The target is a putative phage protein from Lactobacillaceae.

Target sequence: MLMPKPDYAIYPAVFSRDADDGYYVVTFPDVPDTISQGKTLTDAVKNAPDALGVALPDYSSYPTPTPLRDVQRAFPGDIVSLVGVDLRAARRKRRDSTVRKSVTIPQSLDHAARRAGINFSATLTEALERALEHRQN

Starting minibinder: SIEEFVKEAKEEYKEFLLQVLENVKKMKAAGLSEEEIKDFSEIQLELGYIAFLIRVYEKLPEEEAQKLIAAFERIEREILQ

Backbone model:
Amino acid sequence: MLMPKPDYAIYPAVFSRDADDGYYVVTFPDVPDTISQGKTLTDAVKNAPDALGVALPDYSSYPTPTPLRDVQRAFPGDIVSLVGVDLRAARRKRRDSTVRKSVTIPQSLDHAARRAGINFSATLTEALERALEHRQN
Amino acid sequence: SIEEFVKEAKEEYKEFLLQVLENVKKMKAAGLSEEEIKDFSEIQLELGYIAFLIRVYEKLPEEEAQKLIAAFERIEREILQ
Repeated sequence: MLMPKPDYAIYPAVFSRDADDGYYVVTFPDVPDTISQGKTLTDAVKNAPDALGVALPDYSSYPTPTPLRDVQRAFPGDIVSLVGVDLRAARRKRRDSTVRKSVTIPQSLDHAARRAGINFSATLTEALERALEHRQN
Repeated sequence: SIEEFVKEAKEEYKEFLLQVLENVKKMKAAGLSEEEIKDFSEIQLELGYIAFLIRVYEKLPEEEAQKLIAAFERIEREILQ
């Protein structure tokens, strides 16, 4: 009965180690269609926002998040944490071959960058290209 | 109301930070390396902070949002030292 589609969502996620291949699998109790994974726990947490961003735009109304402590109680042997996703950026990605991302940065950095006239999109693109060029993956 | 949102957001942020600390205990018990625990925890802290910032700026006028963000940073220092 309630919320219009927000531009942002936060859901609890459960990080479980798969016994067969050792990968970490990420599931979302409130978004059961969504599964993510990573070779390491760190990779799994990095991949999780994008998994939500693929699944949630298809929903006519977004599920109410289960409280973090209730999820932890239900999965006592697993690591449980919050995952957030920028839904406005995710919806645009579904429509364009070119991806748009909305990001949040510390206020002092935002103010300084705006005063300096920095192009956020260009700067982010260059930083990501450099990071990908140097990473092992 | 704004006041209810701020109160609830502070409590949710505290719960999140305490869960990060509990996850450190679980990762140590599971035998993960100090480096792996640090990397995971830093990413979780960063993503959680960003997630809360986005929600705060969506729900509050800028002045109230700035006050709440300052409170989050204080809470983080108090809990994580």

Nothing here has been measured in the lab: the structures and all effects on binding are computed predictions.

### Mutant 1: Lys26

Swapping the binder's lysine 26 to threonine gives a predicted gain over the starting design. The lysine, in helix 1, hydrogen bonds to the target backbone at Pro76 and Asp78. Threonine gives up those bonds and rests against the target's Ile79. Elsewhere, binder Phe40 picks up target Phe15, and binder Gln44 gains a hydrogen bond to the backbone of target Val80.

A compact side chain beside a nonpolar residue may be worth more than hydrogen bonds from a flexible lysine, which compete with water. This mutant becomes the parent, the design on which further swaps are made.

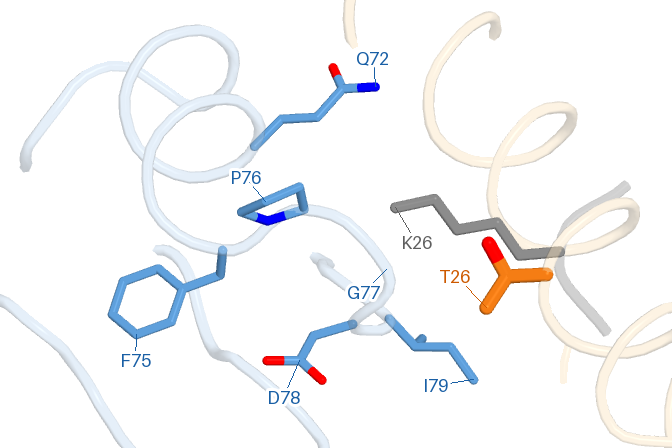
Lysine 26 (gray) to threonine (orange), with target residues in blue, including Pro76, Asp78 and Ile79. Here and below, any dashes link polar atoms that lie close in one sampled model; the discussion ignores those that don't recur across predictions.

### Mutant 2: Phe16 and Glu36

Phenylalanine 16 to leucine, together with glutamate 36 to leucine, is predicted to bind far worse. In the parent, Phe16 of helix 1 lies against the target's Leu68 and Leu82, while Glu36 of helix 2 only grazes its Thr42. The mutant cannot be placed reliably on the target, so there are no new contacts to inspect. Losing the ring may matter, but either swap could be responsible, and neither is kept.

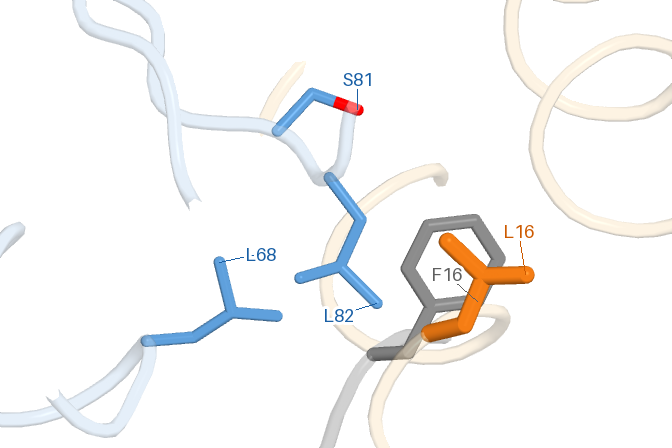
Phenylalanine 16 to leucine, beside target Leu68, Ser81 and Leu82.

### Mutant 3: Asp39

The predicted effect of aspartate 39 to histidine is negative. On helix 2, the aspartate hardly reaches the target's Thr42, and histidine makes fuller contact with it. However, binder Phe40 loses target Phe15, and binder Gln44 loses its bond to the target's Val80 backbone. The bulkier ring may nudge the helix, buying a local contact at the expense of more useful ones. Asp39 stays.

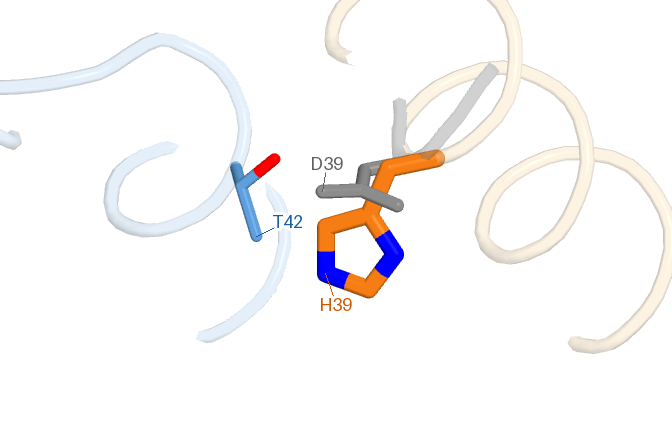
Aspartate 39 to histidine, next to target Thr42.

### Mutant 4: Phe40

Changing phenylalanine 40 to glutamate brings a large predicted loss. The parent's ring extends from helix 2 into a hydrophobic patch formed by the target's Phe15, Leu41, Val45 and Ile79. With glutamate, no dependable binding arrangement emerges. A carboxylate is costly to remove from water, and these nonpolar side chains offer nothing in return, which probably adds to the cost of losing the ring.

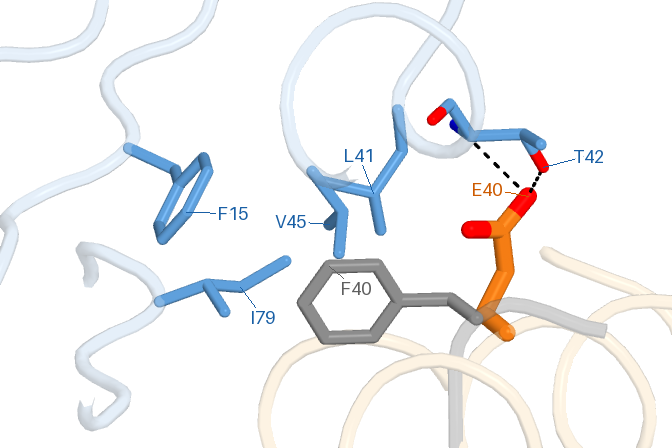
Phenylalanine 40 to glutamate, with target Phe15, Leu41, Val45 and Ile79.

### Mutant 5: Phe40

With phenylalanine 40 to methionine, the design is predicted to bind much worse than the parent. Methionine is nonpolar and might seem a reasonable partner for the same target patch, yet the binder's position becomes uncertain. Hydrophobicity alone is apparently not enough: a thin, flexible chain may be unable to fill the space that a flat, rigid ring occupies.

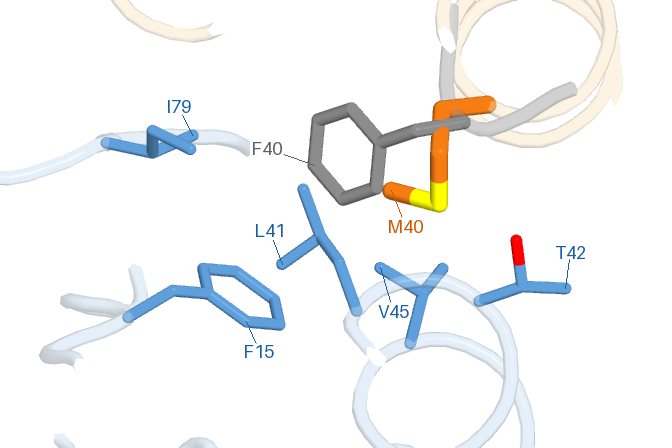
Phenylalanine 40 to methionine, among target Phe15, Leu41, Val45 and Ile79.

### Mutant 6: Phe40

Phenylalanine 40 to serine has a strongly negative predicted effect. The binder docks differently, with Ser40 touching the target's Leu82 and hydrogen bonding to its backbone, away from the ring's former partners. Serine is probably too small and polar to hold the original arrangement. A new hydrogen bond means little when it comes with a rearranged interface.

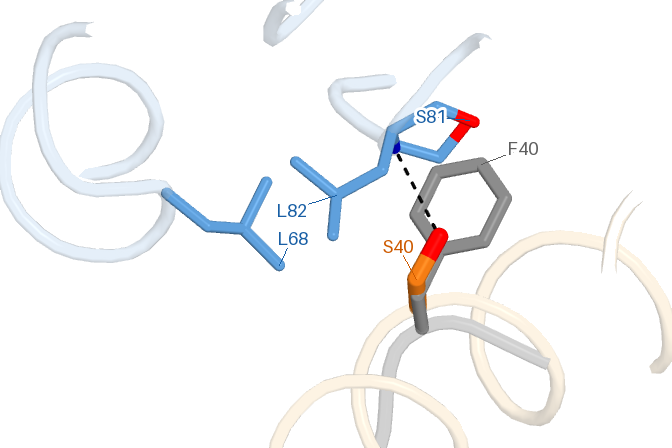
Phenylalanine 40 to serine, with the parent overlaid on the new pose near target Leu68, Ser81 and Leu82.

### Mutant 7: Phe40 and Phe52

Pairing phenylalanine 40 to isoleucine with phenylalanine 52 to valine produces a large predicted loss. Ile40 keeps the target's Leu41 and adds Thr42, but misses Phe15, Val45 and Ile79. Further along helix 2, Val52 has no consistent partner, whereas Phe52 meets target Leu82. The bond from binder Gln44 to the target's Val80 backbone also goes.

Both branched replacements seem to lack the reach of the rings, though their costs cannot be separated. The parent keeps both phenylalanines.

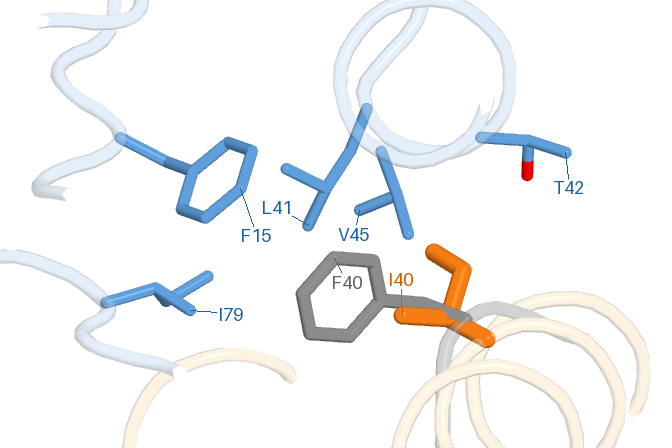
Phenylalanine 40 to isoleucine, with target Phe15, Leu41, Thr42, Val45 and Ile79.

### Mutant 8: Glu36

Glutamate 36 to glycine is predicted to bind worse. Both residues only brush the target's Thr42, so the contacts do not explain the result. Glycine generally destabilizes helices, and it may loosen helix 2 about a turn before the binder's Phe40. The swap is dropped.

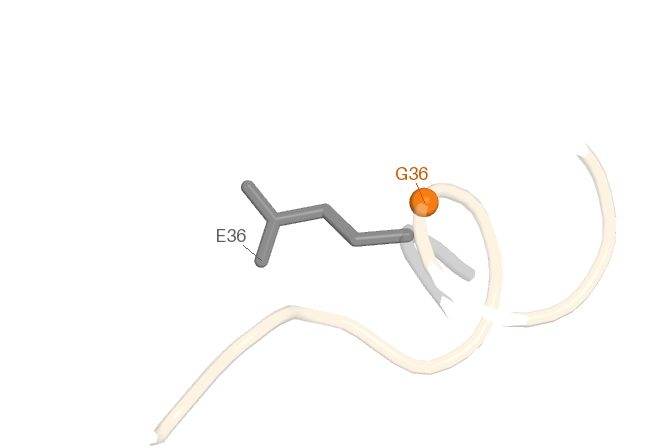
Glutamate 36 to glycine, with no target residue near enough to be drawn.

### Mutant 9: Leu32

Swapping leucine 32 to valine leaves predicted binding about the same. From the loop between the binder's helices, leucine lightly touches the target's Tyr24 and Leu41, while valine sits more firmly against Leu41 alone. This looks like an even trade of small nonpolar contacts, and the parent retains leucine.

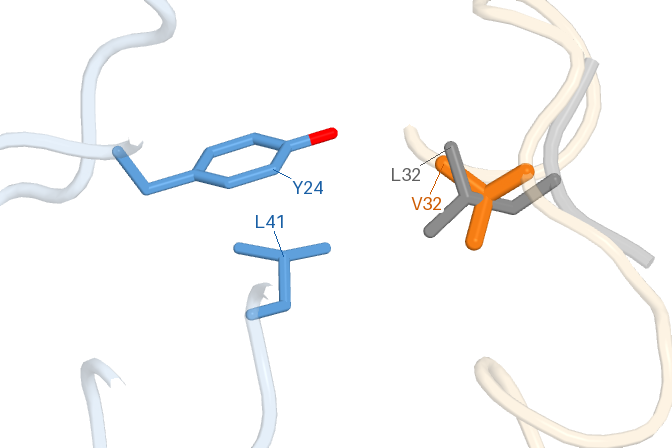
Leucine 32 to valine, near target Tyr24 and Leu41.

### Mutant 10: Leu47

For leucine 47 to methionine, the predicted effect is positive. In the parent, this helix 2 leucine makes only glancing contact with the target's Val45 and Leu82. Methionine settles against Val45 and Pro49, about a turn apart on a target helix. Its longer, unbranched chain can probably follow that nonpolar surface more closely. The new parent carries Thr26 and Met47.

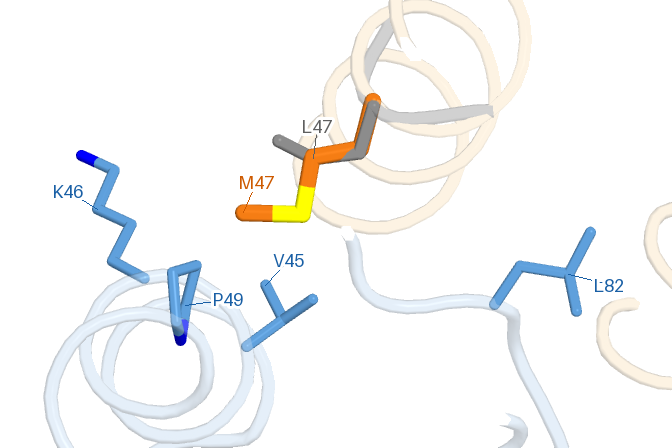
Leucine 47 to methionine, with target Val45, Lys46, Pro49 and Leu82.

### Mutant 11: Met27

A large predicted loss follows from methionine 27 to valine. Met27 reaches from helix 1 to the target's Leu41 and Ile79, part of the patch that also receives binder Phe40. Valine scarcely gets to either. The shorter side chain probably leaves a gap, and its branching close to the backbone is also less suited to a helix. Met27 stays.

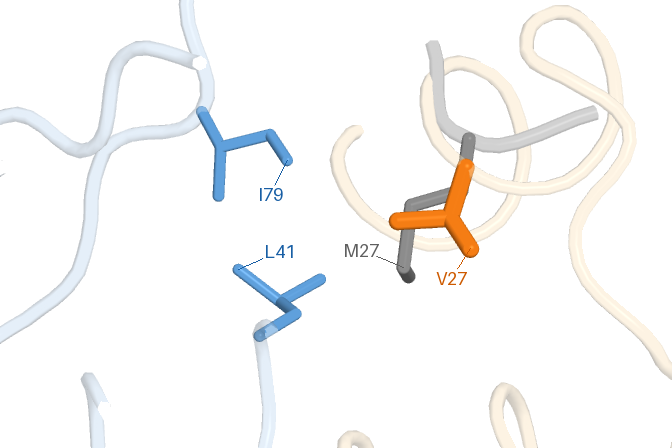
Methionine 27 to valine, facing target Leu41 and Ile79.

### Mutant 12: Met47 and Arg55

The combination of methionine 47 to lysine and arginine 55 to methionine is predicted to bind worse. Lys47 loses the target's Pro49 and only skims Val45, and binder Ile43 loses contact with target Lys46. Later in helix 2, Arg55 has no stable partner in this parent, and Met55 manages just a light touch on target Ile10.

A positive charge on a nonpolar surface, close to the target's own Lys46, is a plausible cause, but the double swap cannot establish that. Neither change is carried forward.

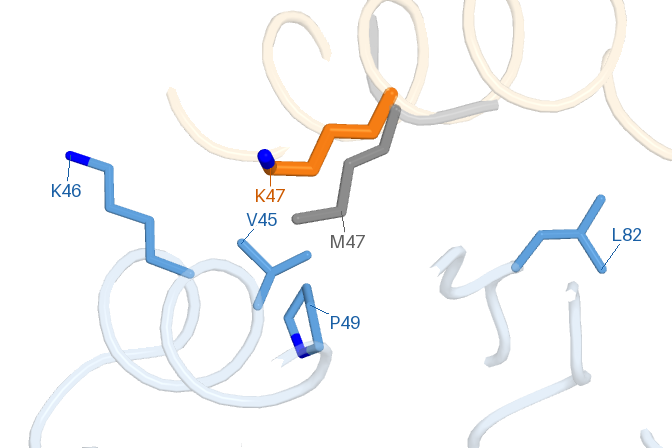
Methionine 47 to lysine, beside target Val45, Lys46 and Pro49.

### Mutant 13: Met47

Methionine 47 to aspartate gives a predicted loss. The contacts with the target's Val45 and Pro49 disappear, and aspartate finds no lasting replacement, not even a salt bridge to nearby Lys46. It is probably too short and too strongly hydrated for this surface. Taken with leucine and lysine, this suggests that position 47 needs both reach and nonpolar character.

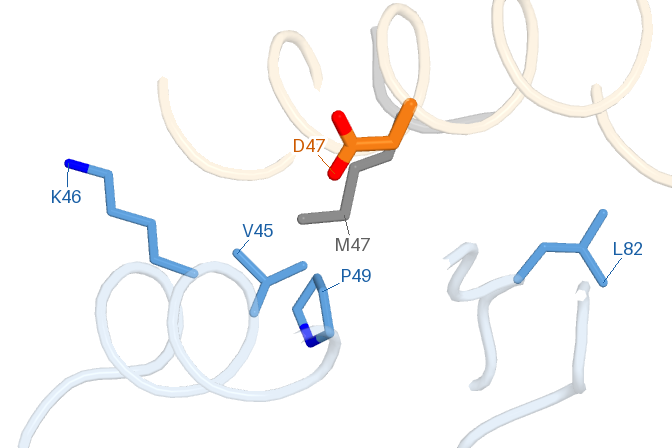
Methionine 47 to aspartate, beside target Val45, Lys46 and Pro49.

### Mutant 14: Phe16 and Arg55

With phenylalanine 16 to methionine and arginine 55 to phenylalanine, the design is predicted to bind better. Met16 keeps the target's Leu68 but lets go of Leu82, and position 55 has no persistent target contact before or after. Binder Gln19 recovers a hydrogen bond to the target's Val80 backbone, also seen in the starting design, while losing its packing against target Gln72.

These contacts do not clearly explain the gain. Methionine might let helix 1 settle differently, or Phe55 might act within the binder, and neither swap can be credited alone. Both enter the parent.

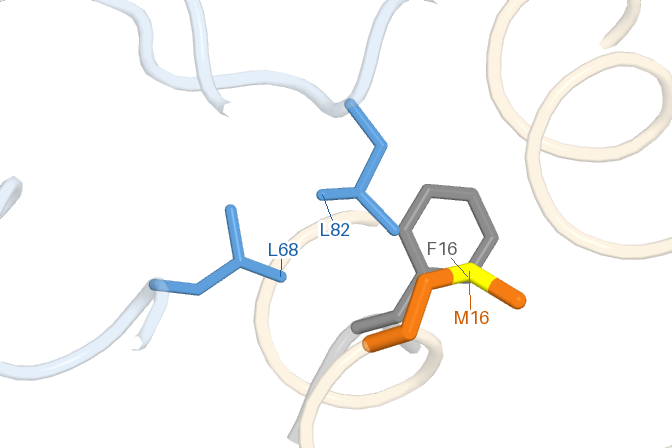
Phenylalanine 16 to methionine, with target Leu68 and Leu82.

### Mutant 15: Leu32

On the updated parent, leucine 32 to valine has an essentially neutral predicted effect. This time both side chains lie against the target's Leu41. Either seems large enough to cover it from the loop, and leucine remains.

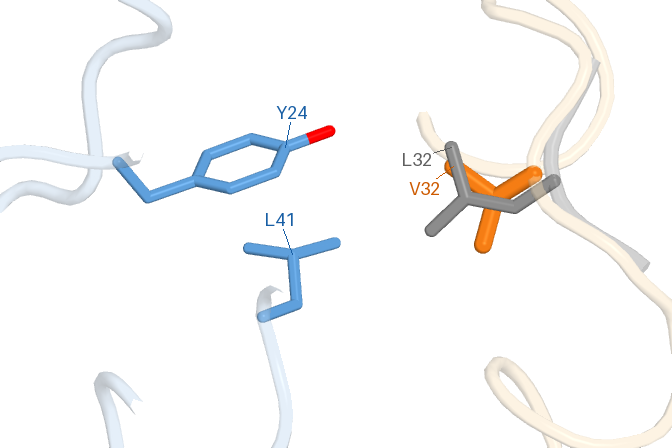
Leucine 32 to valine in the updated parent, near target Tyr24 and Leu41.

### Mutant 16: Asn23

Asparagine 23 to glutamate is predicted to bind far worse. Asn23, in helix 1, lies against the target's Ile79 and hydrogen bonds to the backbone of Val80 in the same strand. The mutant has no trustworthy placement on the target.

Asparagine's amide can both donate and accept hydrogen bonds, which suits an exposed strand backbone. Glutamate is longer and its charged side chain cannot donate, so it probably spoils that fit. Asn23 is retained.

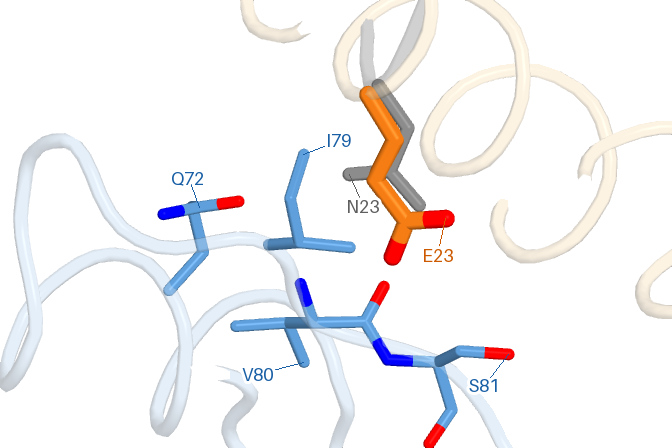
Asparagine 23 to glutamate, with the mutant overlaid on the parent's pose near target Gln72, Ile79, Val80 and Ser81.

### Mutant 17: Phe40

The predicted effect of phenylalanine 40 to leucine is strongly negative. Like isoleucine, leucine contacts the target's Leu41 and Thr42 but gives up Phe15, Val45 and Ile79. Its neighbors suffer too: binder Glu36 loses a hydrogen bond it makes in this parent to the target's Leu41 backbone, and binder Ile43 comes away from target Val45 and Lys46. The ring appears to seat this whole stretch of helix 2, and the parent keeps it.

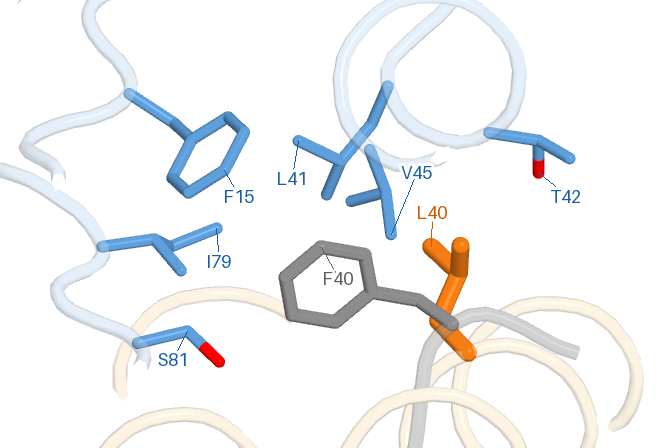
Phenylalanine 40 to leucine, with target Phe15, Leu41, Thr42, Val45 and Ile79.

### What the predictions favor

The best design is mutant 14, which is predicted to bind far better than the start. It carries lysine 26 to threonine, leucine 47 to methionine, phenylalanine 16 to methionine and arginine 55 to phenylalanine.

Final sequence: SIEEFVKEAKEEYKEMLLQVLENVKTMKAAGLSEEEIKDFSEIQLEMGYIAFLIFVYEKLPEEEAQKLIAAFERIEREILQ

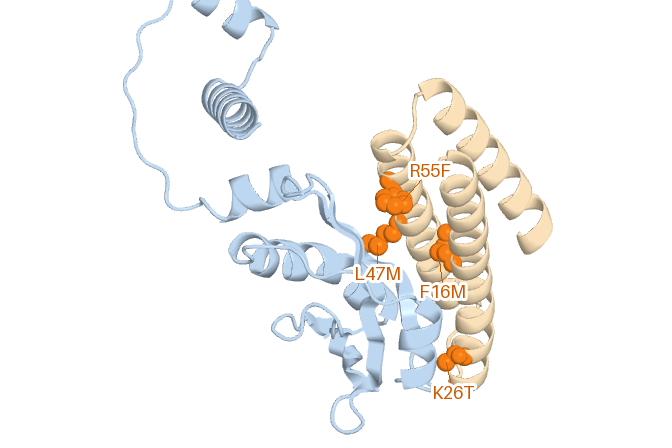
The final complex, with the target in pale blue, the binder in pale orange and side chains that differ from the start as orange spheres.

Above all, the predictions favor a binder that covers the target's hydrophobic patch of Phe15, Leu41, Val45 and Ile79. That calls for phenylalanine at binder position 40, supported by a long nonpolar Met27 and a compact Thr26. Binder position 47 does best with methionine stretching across target Val45 and Pro49, while position 32 accepts leucine or valine.

Along the target strand, the favored design uses neutral amides, Asn23 and Gln19, to bond to the backbone of target Val80, and a nonpolar residue at 16 to meet target Leu68. Binder Ile43 lies against target Val45 and Lys46, and binder Ala51 and Ile54 extend the interface to target Tyr8. These three, like Gln19, are never swapped, so their preferences remain open.

The predictions argue against smaller or nonaromatic residues at binder position 40, shortening 27, and placing charge at 23 or 47. They also disfavor glycine at 36 and histidine at 39, where a closer local contact comes with losses elsewhere in the interface.